# Editing a minibinder against a NusG-like protein

A loop tyrosine, set between a proline and a cysteine, marked the binding site on the target, a NusG-like N-terminal domain-containing protein from Prevotellaceae. The binder was a 64-residue minibinder with three helices. All structures here were computed, so every effect on binding is a prediction rather than a measurement.

Target sequence: MMILKIDPNEVRWFAMSSPYCREMKAKELLDSHGIKNFIPMVRKQVVVDDELETKETPAIHNFIFVHDSYNGIMAVKKGLAYLQFILAPNSPLIVPDRQMEDFIRFYESGAYQEPEFLDARQMSELRPNAKVVIGDGPFEGLEGYFQRVTGAKNKRFVISLDGVMALACKVECKFVKRK

Starting binder: MLSLEELYEIFKKEYGELAKFYLQKYVIKEKFEGGDDDKDPDDVSEDELEEIVEIQEEVNSLED

Predicted complex (target, then binder):
């Protein structure tokens, strides 16, 4: 009997690994089974033959978030070569639903400028700061931090998936401090 | 040469709860020169995929 600290039939957001850039193939297979999933993407602009081309890649390679129960994912996993739960440290890594849904809604809106994704190491380098809440606009009530990030001259809004990753960006809105 | 257990202690300090994920990426990158960021997933052989899965399982078995 596996010792899980979670209900294996409750639907949750799991962080999952797909080595060797197979996260996009995993997404295709998950989509075909109707399983909600999320891969944050970045756009890179490169010059090919003196023309600017846009290339889209995962913000963190080998990384995919999957929204289903543990048992639901296990049932499909046999058909998804090399898709594994990320363990933190000995049980599946879970992102709370509200946190993930807020992150996705903000990310998909594109209503920000100069986005930069931060991995877990980069997040650990951020200075402790009080949380802020967006006070107006379509994201009113959204929580984050408004703080200096390495390499930026001005403070950035930082929305995070605690312990996993963050999106740092410029956003034009009012902030209300919490605490 | 650091053991896998020694590397895991370093990665816990650097990456917290994602230590096993990033340790897996590190070991795979060291073994399969060129990293996995630039690879076409269709260019990975079945033997390489089996080795990758074995690495993932070995790292996942590490104890705190």
């Amino acid at each position: 009997m596996m010792i899980l600290k979670i209900d294996p039939n409750e639907v949750r957001w799991f962080a999952m690994s797909s080595p060797y850039c197979r996260e996009m193939k995993a997404k295709e297979l998950l989509d075909s089974h109707g399983i909600k999933n999320f891969i944050p993407m970045v756009r890179k602009q490169v010059v090919v033959d003196d023309e600017l081309e846009t290339k889209e890649t995962p913000a963190i390679h080998n990384f995919i978030f999957v929204h289903d129960s543990y048992n639901g994912i296990m049932a499909v996993k046999k058909g998804l070569a090399y898709l594994q739960f990320i363990l933190a440290p000995n049980s599946p890594l879970i992102v709370p639903d509200r946190q993930m849904e807020d992150f996705i809604r903000f990310y998909e809106s594109g209503a920000y400028q100069e986005p930069e994704f931060l991995d877990a190491r980069q997040m650990s380098e951020l200075r402790p700061n009080a949380k802020v809440v967006i006070g107006d606009g379509p994201f009113e009530g959204l929580e984050g931090y408004f703080q200096r990030v390495t390499g930026a001259k001005n403070k950035r809004f930082v929305i995070s998936l605690d312990g996993v990753m963050a999106l740092a960006c410029k956003v034009e809105c009012k902030f209300v401090k919490r605490k | 040469m650091l053991s896998l257990e020694e590397l895991y202690e370093i990665f816990k300090k650097e990456y917290g709860e994602l230590a096993k994920f990033y340790l897996q990426k590190y070991v795979i990158k060291e073994k399969f020169e060129g990293g996995d960021d630039d690879k076409d997933p269709d260019d990975v052989s079945e033997d390489e995929l089996e080795e990758i899965v074995e690495i993932q399982e070995e790292v996942n078995s590490l104890e705190d």

That tyrosine, target Y20, lay against binder D36, K39, V44 and I52. Elsewhere, binder L18 and F21 met a largely nonpolar patch, and binder D42 formed a salt bridge with target K25. Each variant was made from the best design so far, the incumbent, and compared with it.

1. Q56M in the binder was expected to raise affinity for the target. The glutamine in helix 3 had rested against target P19; methionine kept that contact and also reached target Q84. A flexible, nonpolar chain probably suited the proline ring better than an amide did. The edit was carried forward.

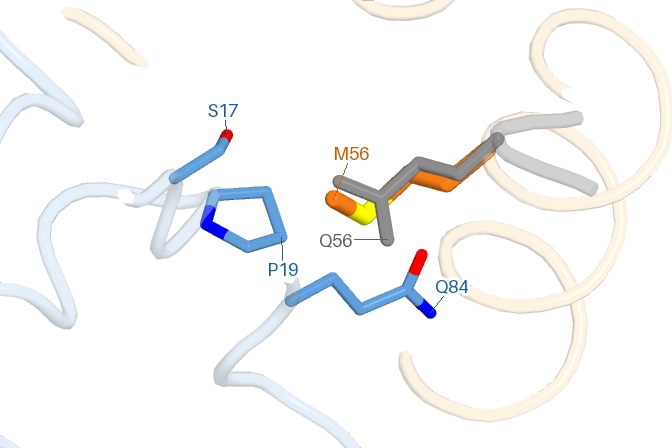
Binder Q56M beside target S17, P19 and Q84, with the old side chain gray, the new one orange and target residues blue. Dashes in these pictures mark polar contacts in a single prediction; the text counts only contacts that most of the models share.

2. With D64P, the binder was predicted to bind about as tightly as the incumbent. The terminal aspartate had touched target P89, and proline touched both P89 and N90. The wider contact brought no evident benefit, so D64 stayed.

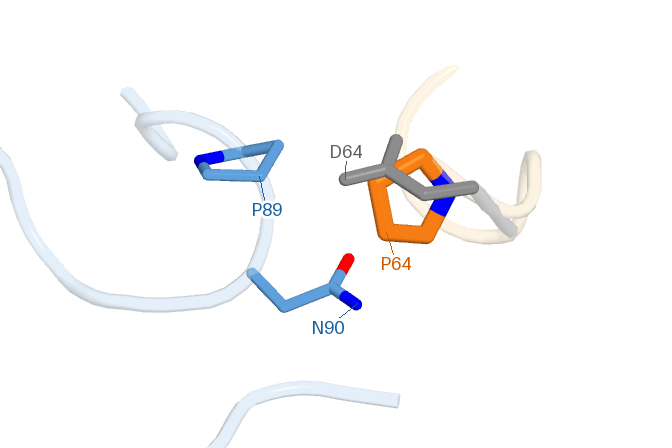
Binder D64P near target P89 and N90.

3. Set against the incumbent, F21Y came out worse in predicted binding. The phenylalanine in helix 2 had nestled among target S17, I60, N62, F63 and I86. Tyrosine lost I60 and N62, while binder L18 parted from target F63, L93 and V164. Despite new contacts elsewhere, the added hydroxyl seemed to unsettle this mostly hydrophobic patch. F21 was retained.

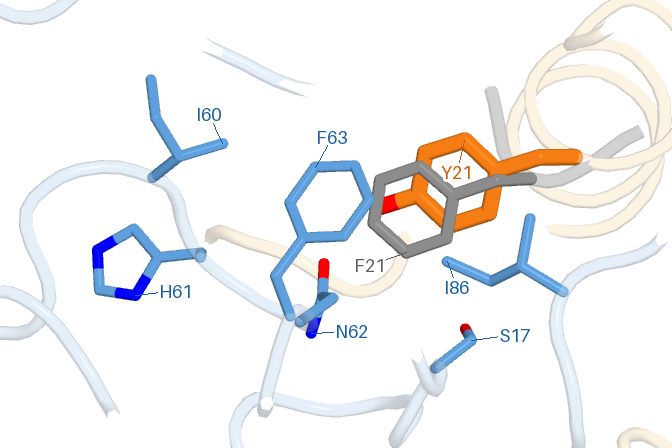
Binder F21Y among target S17, I60, N62, F63 and I86.

4. Y22R seemed to leave the modelled affinity about where it was. The tyrosine in helix 2 had only grazed the target, whereas arginine lay against target A120 and hydrogen-bonded to the backbone of target G163. Binder E14, however, lost its salt bridge to target R121, so gains and losses may have cancelled. The incumbent stood.

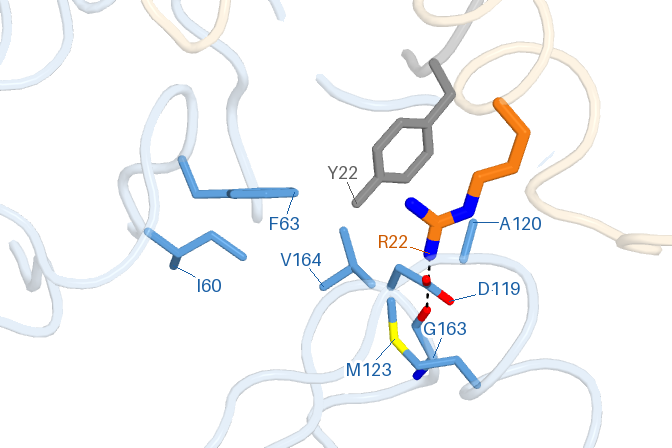
Binder Y22R near target I60, F63, D119, A120 and G163.

5. The predicted effect of Y15V on affinity was severely detrimental. The tyrosine in helix 1 had both leaned on target R121 and hydrogen-bonded to it. With valine, the binder could not be placed reliably on the target, plausibly because this short side chain offered neither a broad ring nor a hydroxyl. The edit was dropped.

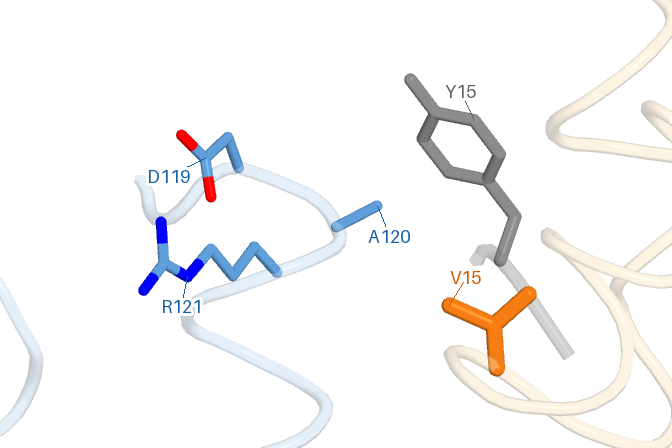
Binder Y15V with target D119, A120 and R121.

6. M56W left the binder's computed hold on the target far looser than the incumbent's. Tryptophan kept methionine's contacts with target P19 and Q84 and added S17. Yet binder L18 lost target F63 and L93, and binder K20 no longer rested on target P89. The rigid, bulky ring may have shifted the whole binder, at a cost its new contacts could not repay. M56 stayed.

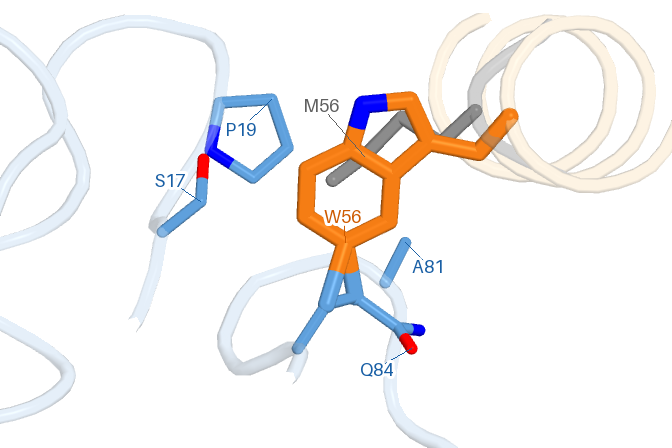
Binder M56W beside target S17, P19, A81 and Q84.

7. Y15D in the binder was expected to lower affinity sharply. No dependable bound arrangement emerged. Aspartate might seem a natural partner for target R121, but its result matched that of valine, suggesting that tyrosine's reach and ring mattered more than an opposite charge. Y15 was kept.

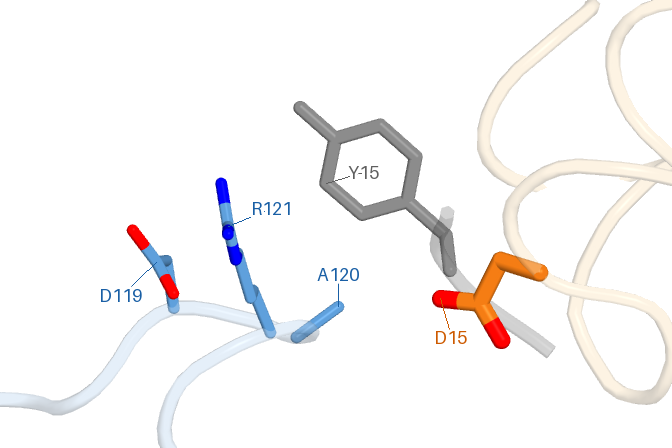
Binder Y15D with target D119, A120 and R121.

8. With Y8D, E17L, N60S and L62F together, the binder was predicted to bind far more loosely. Binder E17, in a loop, had met target A88, and N60, in helix 3, had met target L87. Binder Y8 in helix 1 and L62 in the tail had merely brushed target P89 and N90, respectively. The variant's placement was too uncertain to show new contacts, and no single edit could be blamed. All were discarded.

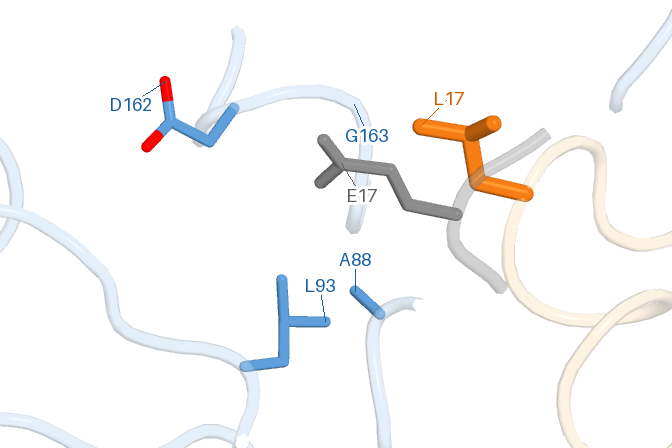
Binder E17L near target A88, L93, D162 and G163.

9. Compared with the incumbent, L18M came out better in predicted binding. Like the leucine in this loop, methionine touched target F63, A120 and V164, though in this model it missed L93. Binder E17 now reached target L93, and binder D36 gained backbone hydrogen bonds to target C21 and N62, while the salt bridge from binder E14 to target R121 disappeared. Methionine's flexibility may have let the binder settle more comfortably, although the local contacts alone did not explain the gain. The edit was carried forward.

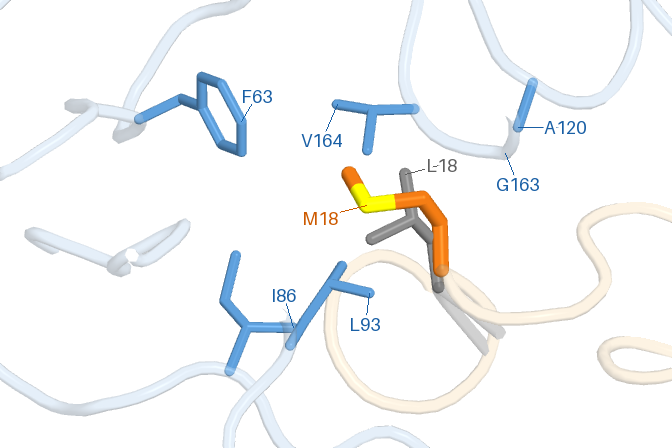
Binder L18M among target F63, I86, L93, A120 and V164.

10. D36W, D37V, M56Y and N60I together appeared to leave the modelled affinity far lower. Binder D36 had tied its loop to target Y20, C21 and N62 through backbone hydrogen bonds, and binder D37 had touched target H61. In helix 3, M56 had met target P19 and Q84, and N60 had met target L87. No credible complex was obtained. An aromatic residue at position 56 recalled M56W, but the other edits could equally have been responsible. None was kept.

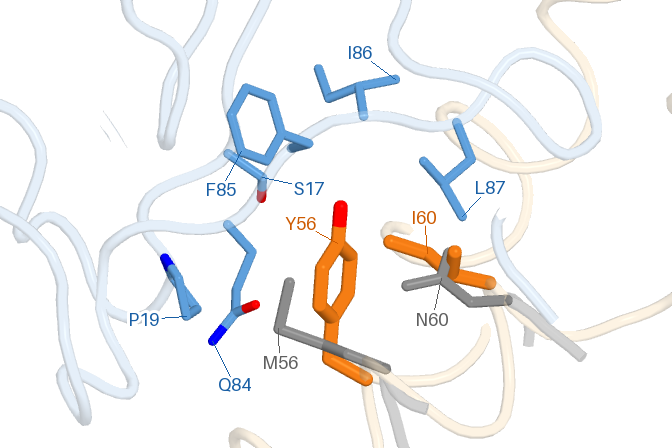
Binder M56Y and N60I, with the variant laid onto the earlier design's pose, near target S17, P19, Q84 and L87.

11. Essentially no effect on affinity was expected from E17P. Glutamate had lain against target A88 and L93; proline kept L93 and exchanged A88 for G163. Binder K20 gained contact with target L87 but lost its hydrogen bond to target N90. The trade looked even, and the incumbent remained.

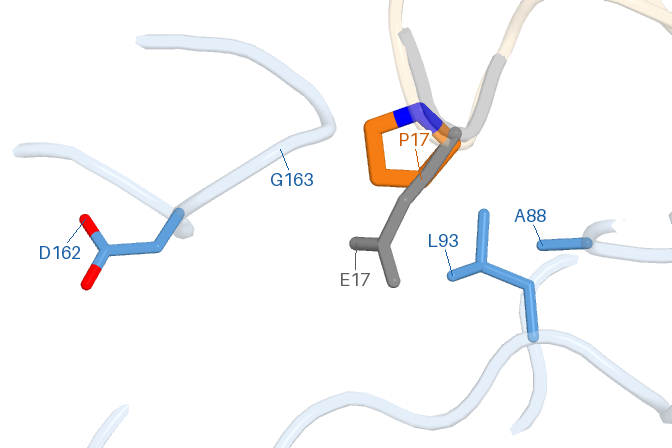
Binder E17P near target A88, L93, D162 and G163.

12. G34V, K39V, E57D and D64F together left the binder's predicted hold tighter. In the long loop, V34 reached target Y20 where glycine had made no lasting contact, and V39 kept lysine's contact with Y20 while adding target C21. In helix 3, D57 hydrogen-bonded to target Q84, which the longer glutamate had not. Terminal F64 stayed against target P89 and gained a backbone hydrogen bond to target N90. Binder D38 also formed a salt bridge with target K55, although binder D36 gave up some contacts. Nonpolar cover around the target's tyrosine may have helped, but no edit was tested alone. All four were carried forward.

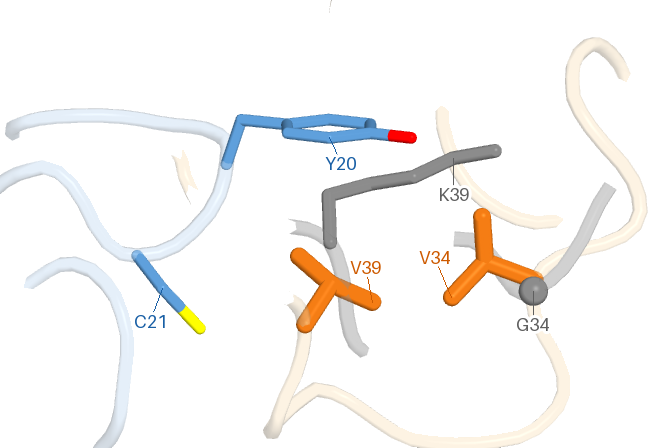
Binder K39V and G34V beside target Y20 and C21.

13. Y15M, I52L, S61R and F64R in the binder were expected to lower affinity greatly. Methionine lost the tyrosine's grip on target R121, and L52 in helix 3 kept target Y20 but lost P19. Neither arginine engaged the target steadily, whereas binder S61 had skimmed target M1 and F64 had met target P89 and N90. The result agreed with earlier replacements of Y15, without isolating that cause. The incumbent stood.

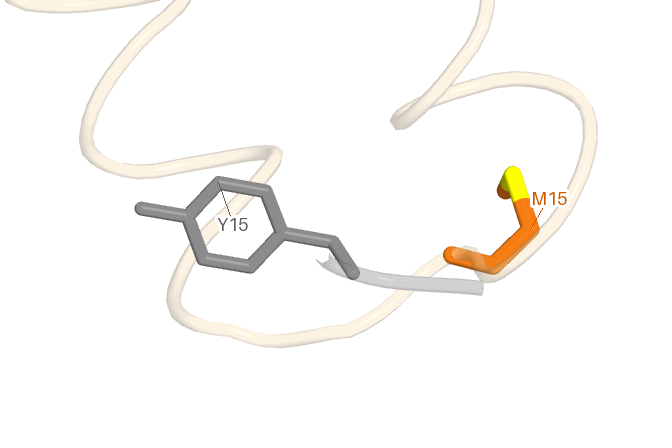
Binder Y15M, with the old binder laid onto the new pose and no target residue close enough to be drawn.

14. With E17D, the binder was predicted to bind much as the incumbent did. The shorter acid preserved both the charge and the contacts with target A88 and L93, so the extra length seemed unimportant. E17 stayed.

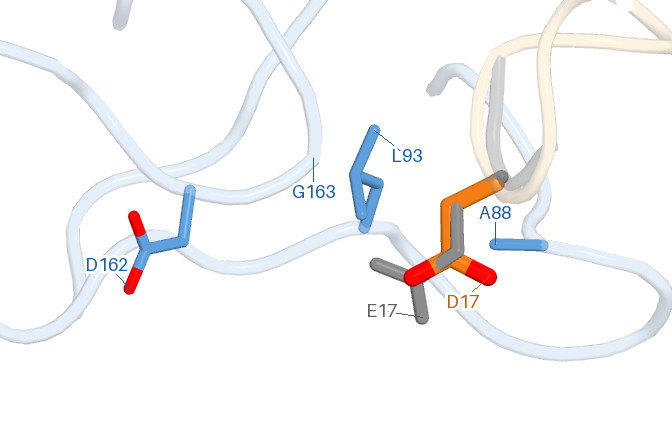
Binder E17D near target A88, L93, D162 and G163.

15. Tried again on the updated incumbent, E17P came out roughly equivalent in predicted binding. Proline once more exchanged target A88 for G163 while keeping L93. Binder V53 gained contact with target A81, and binder D38 lost its salt bridge to target K55, among other shifts that apparently balanced. The edit was not adopted.

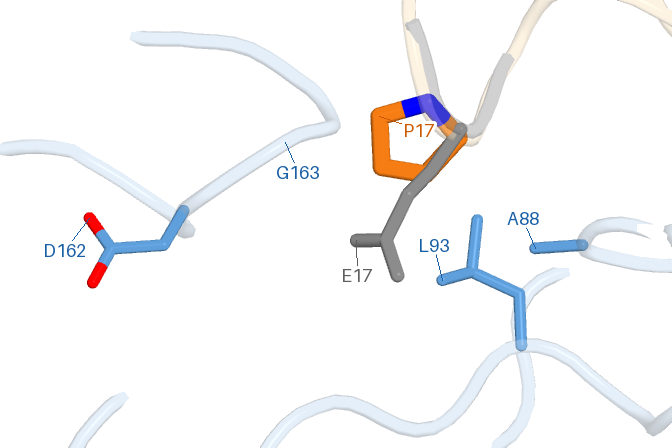
Binder E17P beside target A88, L93, D162 and G163.

The best design was variant 12, carrying L18M, G34V, K39V, Q56M, E57D and D64F. It was predicted to bind far better than the starting design, and its interface was modelled with confidence.

Final binder: MLSLEELYEIFKKEYGEMAKFYLQKYVIKEKFEVGDDDVDPDDVSEDELEEIVEIMDEVNSLEF

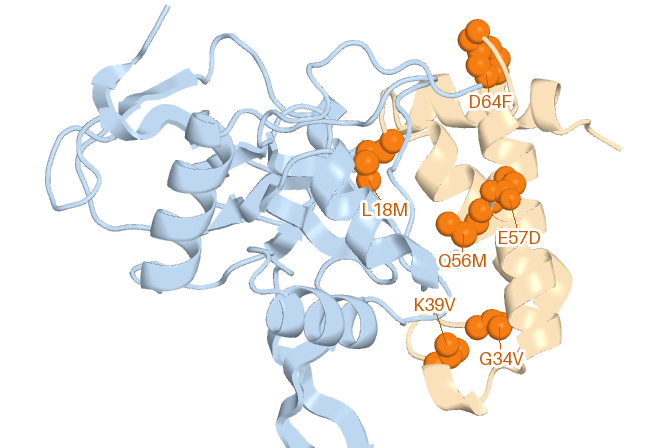
The final complex, with the target pale blue, the binder pale orange and side chains that differ from the start as orange spheres.

The predictions favored a binder with tyrosine at position 15 against target R121, and with methionine at 18 and phenylalanine at 21 on the hydrophobic patch around target F63 and I86. At binder position 56 they favored flexible, nonpolar methionine against target P19 and Q84. As a group, they also favored valines at 34 and 39 beside target Y20, aspartate at 57 and phenylalanine at 64. Binder position 17 tolerated aspartate or proline, and 22 tolerated arginine. The changes to avoid were replacing Y15, adding a hydroxyl at 21 and placing a bulky aromatic ring at 56.